# Refining a nanobody against a ParE-like toxin

The target is a ParE-like toxin domain-containing protein from Poribacteria bacterium.

Target sequence, possibly a single domain: MNNSQFEHIRNQKFITLLRKLPTHIQRRAAKQFQILQDHPLYPSLHFKKVSGLWSLRITDDYRALGYEENGTIIWFWIGKHDEYERRI

Starting nanobody, numbered sequentially: QVQLVESGGGLVQAGGSLRLSCAASGRTDSIDVMGWFRQAPGKERDIVAAIQWKSGTIYYADSVKGRFTISRDNAKNTVYLQMNSLKPEDTAVYYCNADLDGVGPGDDYDSWGQGTQVTVSS

All structures and effects on binding described here come from prediction, not laboratory measurement.

## 1. D to N at position 107

The binder's D107, in CDR3, only grazes the target's H24. From what the model says, changing it to N likely has no effect on binding.

N107 grazes the same histidine, so the charge seems to matter little here. Only improvements carry forward, and the starting design remains the baseline, the best design so far.

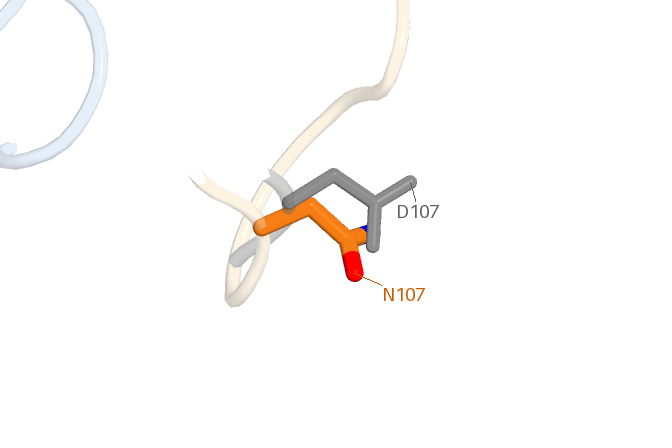
D to N at binder position 107, with the old side chain gray and the new one orange; target residues, blue in other close-ups, are too distant to appear. Only one of the repeated predictions is pictured each time, with dashes for its possible hydrogen bonds; some don't hold up in repeat predictions, and the text doesn't count them.

## 2. D to G at position 99 and D to P at position 101

In CDR3, D99 forms salt bridges with target R28 and K31 and hydrogen-bonds to S44. D101 pairs with target R57 and lies against T59 and D60. Modeling suggests that, upon both substitutions, the binder loses affinity.

No reliable pose emerges. Removing acids from a basic surface is a plausible cause, though glycine and proline may also reshape the loop.

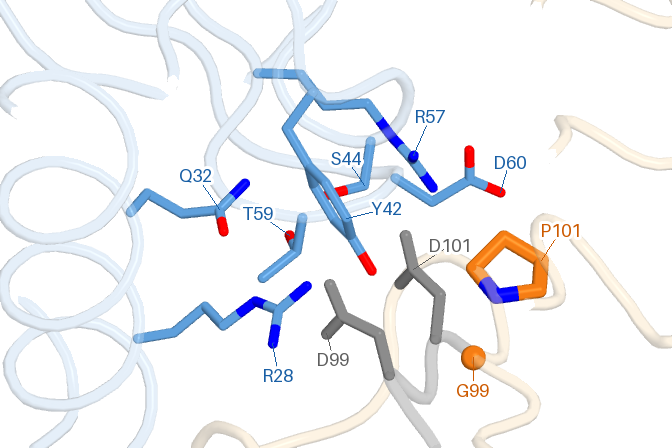
D to G at 99 and D to P at 101, near target R28, S44, R57 and D60.

## 3. Y to S at position 59

The binder's Y59, in CDR2, rests against target H39, L41, Y42 and P43 and hydrogen-bonds to H39. Changing it to S is expected to weaken binding.

The model cannot place this variant confidently. Serine keeps a hydroxyl but probably lacks the reach and surface to cover this largely nonpolar patch.

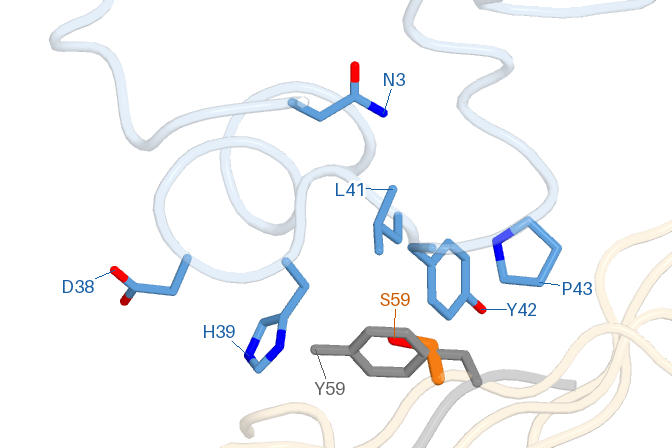
Y to S at 59, near target H39, L41, Y42 and P43.

## 4. D to N at position 99 and G to R at position 106

The binder's D99 pairs with target R28 and K31, while G106 in CDR3 brushes target H24 and R27. Carrying both substitutions, the binder is predicted to bind less well than the baseline.

The pose becomes uncertain. Asparagine cannot form salt bridges, and arginine adds positive charge near a basic helix, so either could be responsible.

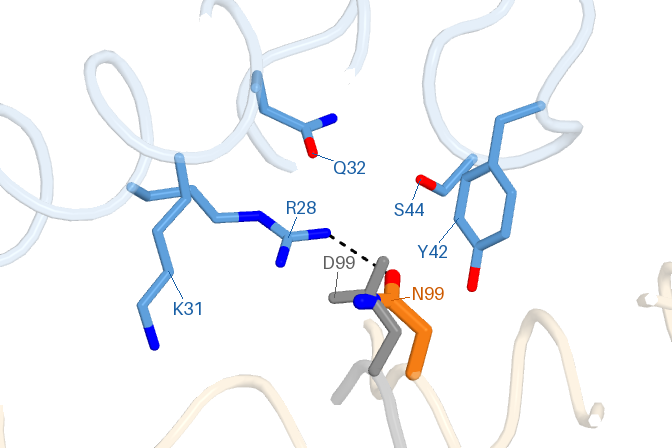
D to N at 99, near target R28, K31 and S44.

## 5. D to E at position 110

The binder's D110, in CDR3, forms a salt bridge with target K31. From what the model says, lengthening it to E likely leaves binding unaffected.

E110 keeps the bridge and also leans against the lysine, whose flexibility probably accommodates either acid. D110 stays.

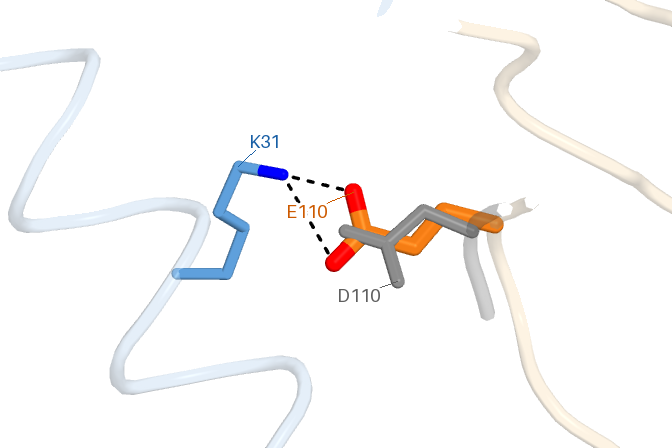
D to E at 110, beside target K31.

## 6. A to Q at position 50 and D to N at position 108

A50 in CDR2 sits against target Y42, and D108 in CDR3 skims target R27. Modeling suggests that these substitutions together cost the binder affinity.

No dependable arrangement is found. Glutamine may crowd a space suited to alanine, but the lost charge at 108 could also contribute.

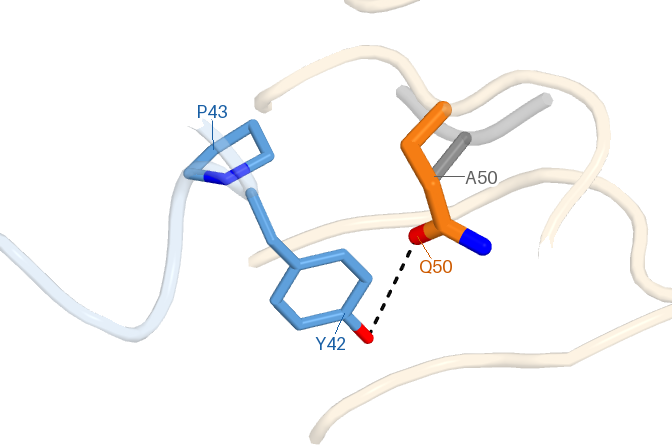
A to Q at 50, near target Y42 and P43.

## 7. L to Y at position 100 and G to S at position 104

In CDR3, L100 lightly touches target R28, and G104 lightly touches target H24. The two substitutions are expected to leave binding as is.

Neither new residue holds a consistent target contact, which may explain the tolerance. The starting design is still the baseline.

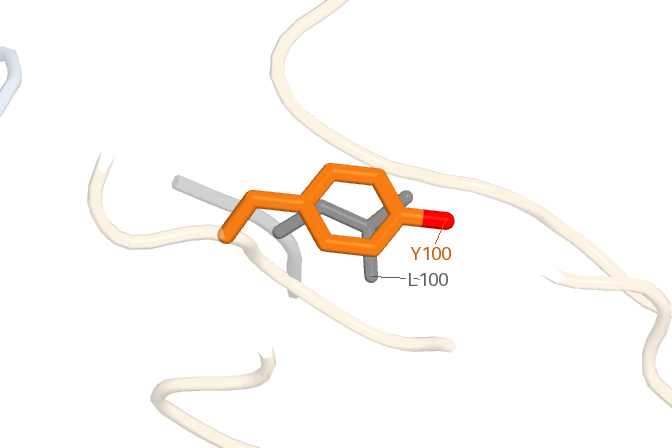
L to Y at 100, with no target residue close enough to draw.

## 8. Q to E at position 52

The binder's Q52, in CDR2, lies against target P43. Carrying E instead, the binder shows improved predicted binding relative to the baseline.

E52 keeps that contact and also meets H46 in a target loop, packing against it and forming a hydrogen bond. Glutamate has the length of glutamine, but its charged end is a stronger hydrogen-bond acceptor, which probably suits the histidine. This variant becomes the baseline.

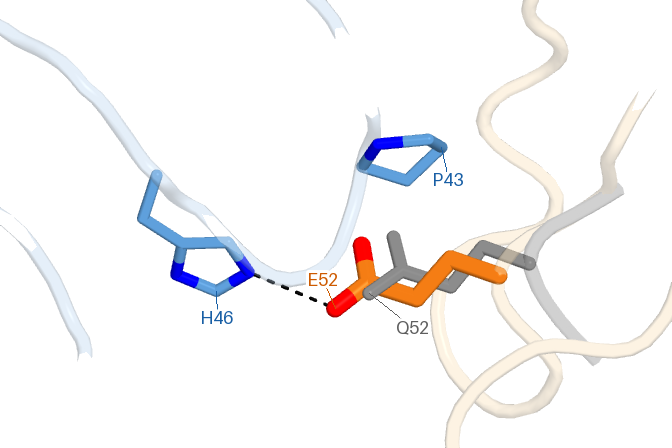
Q to E at 52, beside target P43 and H46.

## 9. D to W at position 110

The binder's D110 rests against target K31 and forms a salt bridge with it. From what the model says, changing it to W likely makes no difference to binding.

W110 packs against target I35 instead, and the binder's D99 also loses its bridge to K31. Nonpolar contact may offset the lost charge pairing. The baseline keeps D110.

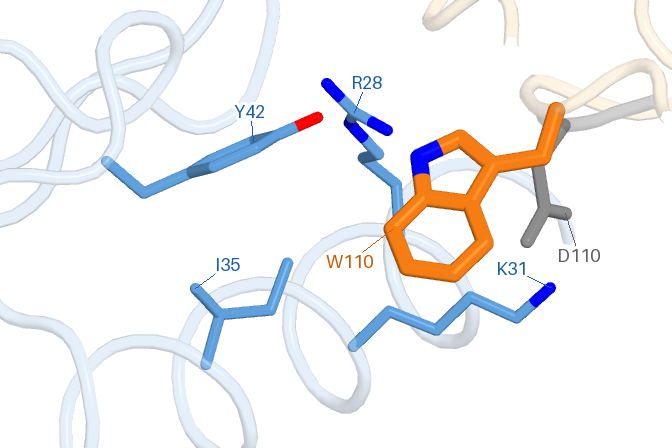
D to W at 110, near target K31 and I35.

## 10. G to S at position 104 and Y to L at position 109

In CDR3, G104 grazes target H24, while Y109 lies across target H24, R28 and T59. Modeling suggests that, upon both substitutions, the binder gains a great deal of affinity.

S104 still only grazes H24. L109 settles against R27, R28 and K31 on the target helix, and its backbone hydrogen-bonds to K31. The binder's L100 and V103 gain backbone hydrogen bonds to target R28 and H24, respectively. Meanwhile, binder D46, D99 and D101 lose their links to target H39, S44 and R57, respectively.

Leucine may fit the nonpolar stems of the basic side chains and let the loop sit closer, although neither substitution is tested alone. Both enter the baseline, joining E52.

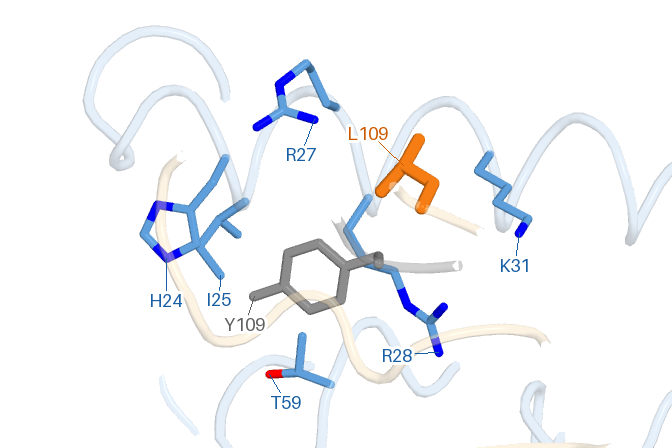
Y to L at 109, near target H24, R27, R28, K31 and T59.

## 11. K to Y at position 54 and D to V at position 101

In this baseline, K54 in CDR2 forms a salt bridge with target D60, and D101 only skims target R28 and T59. The substitutions together are expected to weaken binding sharply.

The binder shifts on the target. Y54 finds no lasting contact, and V101 just reaches D60. Some hydrogen bonds appear elsewhere, but the binder's D32, in CDR1, loses its salt bridge to target R28, and binder V33 and A50 leave target Y42 and P43, respectively. Losing either charge could unsettle the pose.

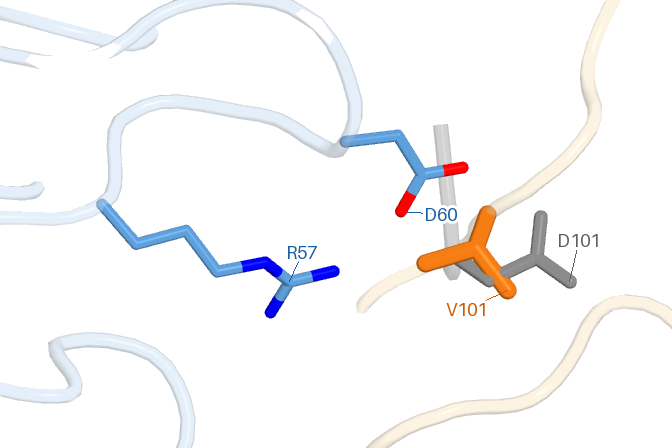
D to V at 101, near target R57 and D60.

## 12. D to L at position 101 and V to E at position 103

The binder's D101 brushes target R28 and T59, and the backbone of V103 hydrogen-bonds to target H24. Carrying both substitutions, the binder is predicted to be impaired relative to the baseline.

L101 only grazes target R57 and T59, and E103 holds no persistent contact. The lost backbone bond suggests a change in loop shape, which either substitution might cause.

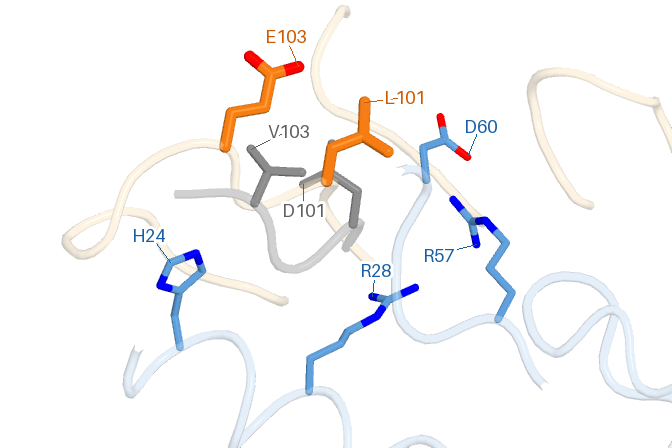
D to L at 101 and V to E at 103, near target H24, R28, R57 and D60.

## 13. E to D at position 52 and D to L at position 101

The binder's E52 packs against target P43 and H46 and hydrogen-bonds to H46, while D101 lightly touches target R28 and T59. From what the model says, this pair of substitutions likely diminishes binding greatly.

D52 hardly reaches its former partners, and L101 skims target R57 and D60. Among other rearrangements, binder D32 loses target R28, and binder V33 and D99 lose target Y42. Shorter reach at 52 and lost charge at 101 are both plausible causes.

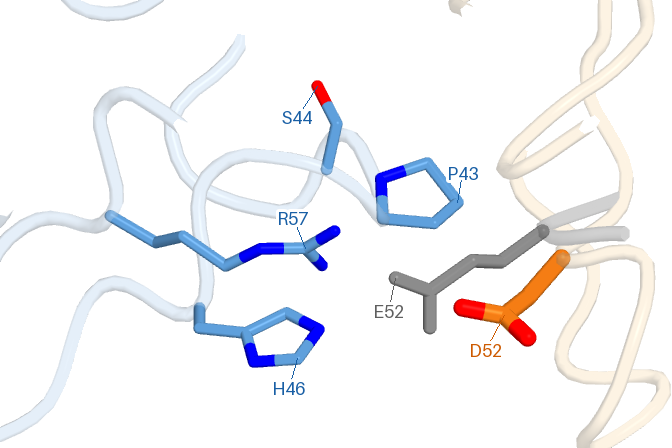
E to D at 52, near target P43 and H46.

## 14. D to L at position 101

Here the only residue changed is the binder's D101, with its faint contacts to target R28 and T59. Modeling suggests that, upon this substitution, the binder loses much of its affinity.

L101 brushes target R57 and D60. Binder D46 regains its hydrogen bond to target H39, but L109 loses its packing against target K31. The aspartate's direct contacts do not explain so large an effect. It may support the loop's shape or offset the positive charge nearby.

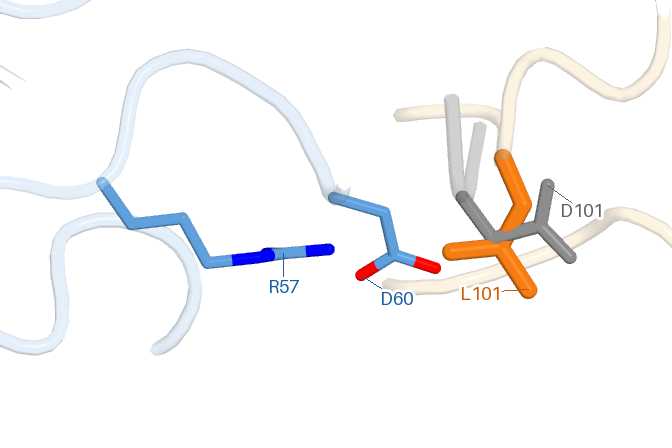
D to L at 101, near target R57 and D60.

## 15. D to L at position 101 and D to P at position 108

The binder's D101 grazes target R28 and T59, and D108 now has no regular target contact. The substitutions together are expected to weaken binding.

L101 just reaches target R57, and P108 stays clear. The predicted loss is milder than with L101 alone, for no reason evident in the contacts.

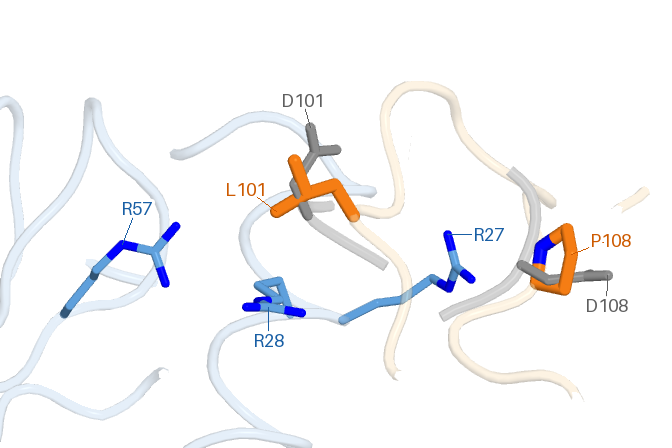
D to L at 101 and D to P at 108, near target R27, R28 and R57.

## 16. E to D at position 52

The binder's E52 lies against target P43 and hydrogen-bonds to target H46. Carrying D as its only change, the binder is severely impaired in predicted binding relative to the baseline.

D52 still meets P43 but loses H46. Aspartate has the same charge and is one carbon shorter, so this position appears to need reach as well as acidity.

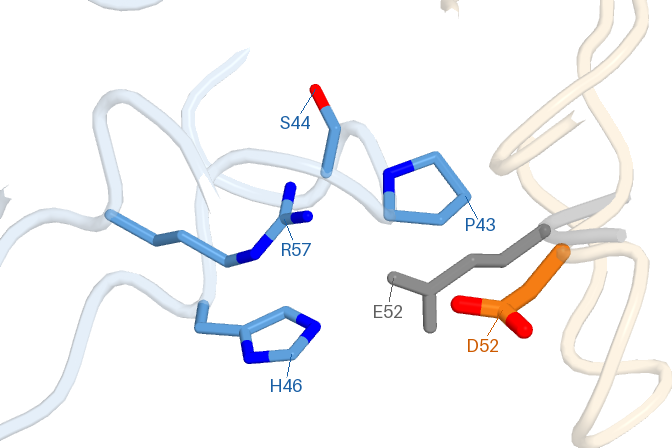
E to D at 52, with target P43, S44, H46 and R57.

## 17. S to D at position 104 and G to N at position 106

In CDR3, S104 skims target H24, and G106 skims target R27. From what the model says, these substitutions likely have no effect on binding.

D104 remains in light contact with H24, and N106 finds no stable partner. Both positions seem peripheral enough to accept small polar residues. The baseline is unchanged.

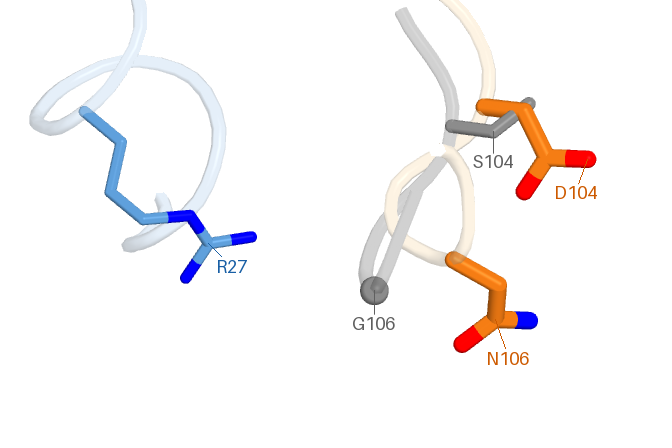
S to D at 104 and G to N at 106, near target R27.

## 18. D to L at position 101 and S to P at position 104

The binder's D101 lightly touches target R28 and T59, and S104 grazes target H24. Modeling suggests that, upon both substitutions, the binder loses affinity heavily.

L101 presses against target D60, and P104 keeps no contact. Binder D46 and D99 regain hydrogen bonds, but binder D32, A50 and E52 lose contacts with target R28, P43 and H46, respectively. L101 alone gives a large predicted loss, so proline need not be the cause.

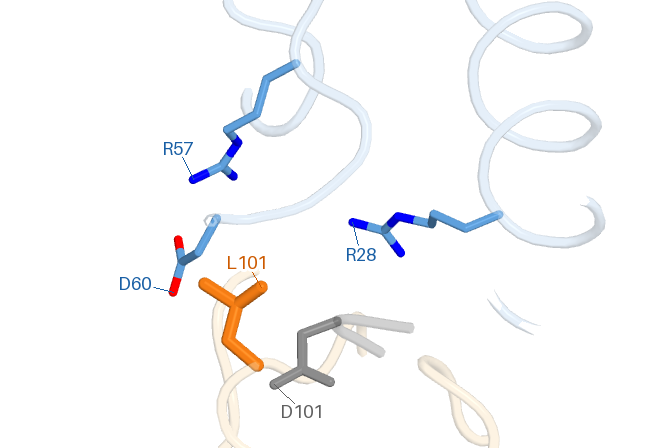
D to L at 101, near target R28, R57 and D60.

## What the predictions favor against this target

The best design is variant 10, carrying Q to E at position 52, G to S at position 104 and Y to L at position 109. Its predicted binding far exceeds that of the starting design, and its modeled interface is moderately confident.

Final sequence: QVQLVESGGGLVQAGGSLRLSCAASGRTDSIDVMGWFRQAPGKERDIVAAIEWKSGTIYYADSVKGRFTISRDNAKNTVYLQMNSLKPEDTAVYYCNADLDGVSPGDDLDSWGQGTQVTVSS

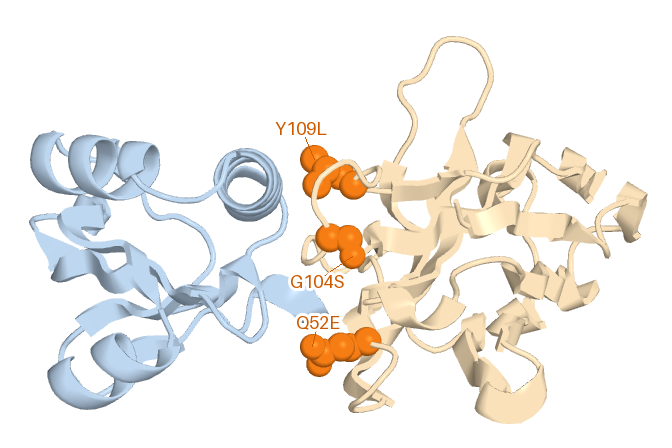
The final complex, with the target pale blue, the binder pale orange and the substituted side chains as orange spheres.

The predictions favor acids facing the target's basic residues. Binder D32 pairs with target R28 and R57, and binder D99 with target R28 and K31. Aspartate is also preferred at 101, despite its sparse contacts. Binder K54 supplies the opposite charge for target D60, though it is never changed alone.

Along the target helix from H24 to K31, the favored CDR3 offers leucine at 109 and backbone hydrogen bonds from positions 100, 103 and 109. Around target L41, Y42 and P43, the predictions favor the binder's aromatic Y59 and probably a small residue at 50, with V33 and I47 adding nonpolar contact. Target H46 is best served by glutamate at binder position 52.

Binder positions 104, 106 and 107 tolerate some small polar replacements, and 110 accepts glutamate or tryptophan, all without predicted gain. The predictions argue most clearly against shortening E52, replacing Y59 with serine or putting leucine at 101. Removing the charge at 99 also looks risky, though it is tested only alongside other substitutions.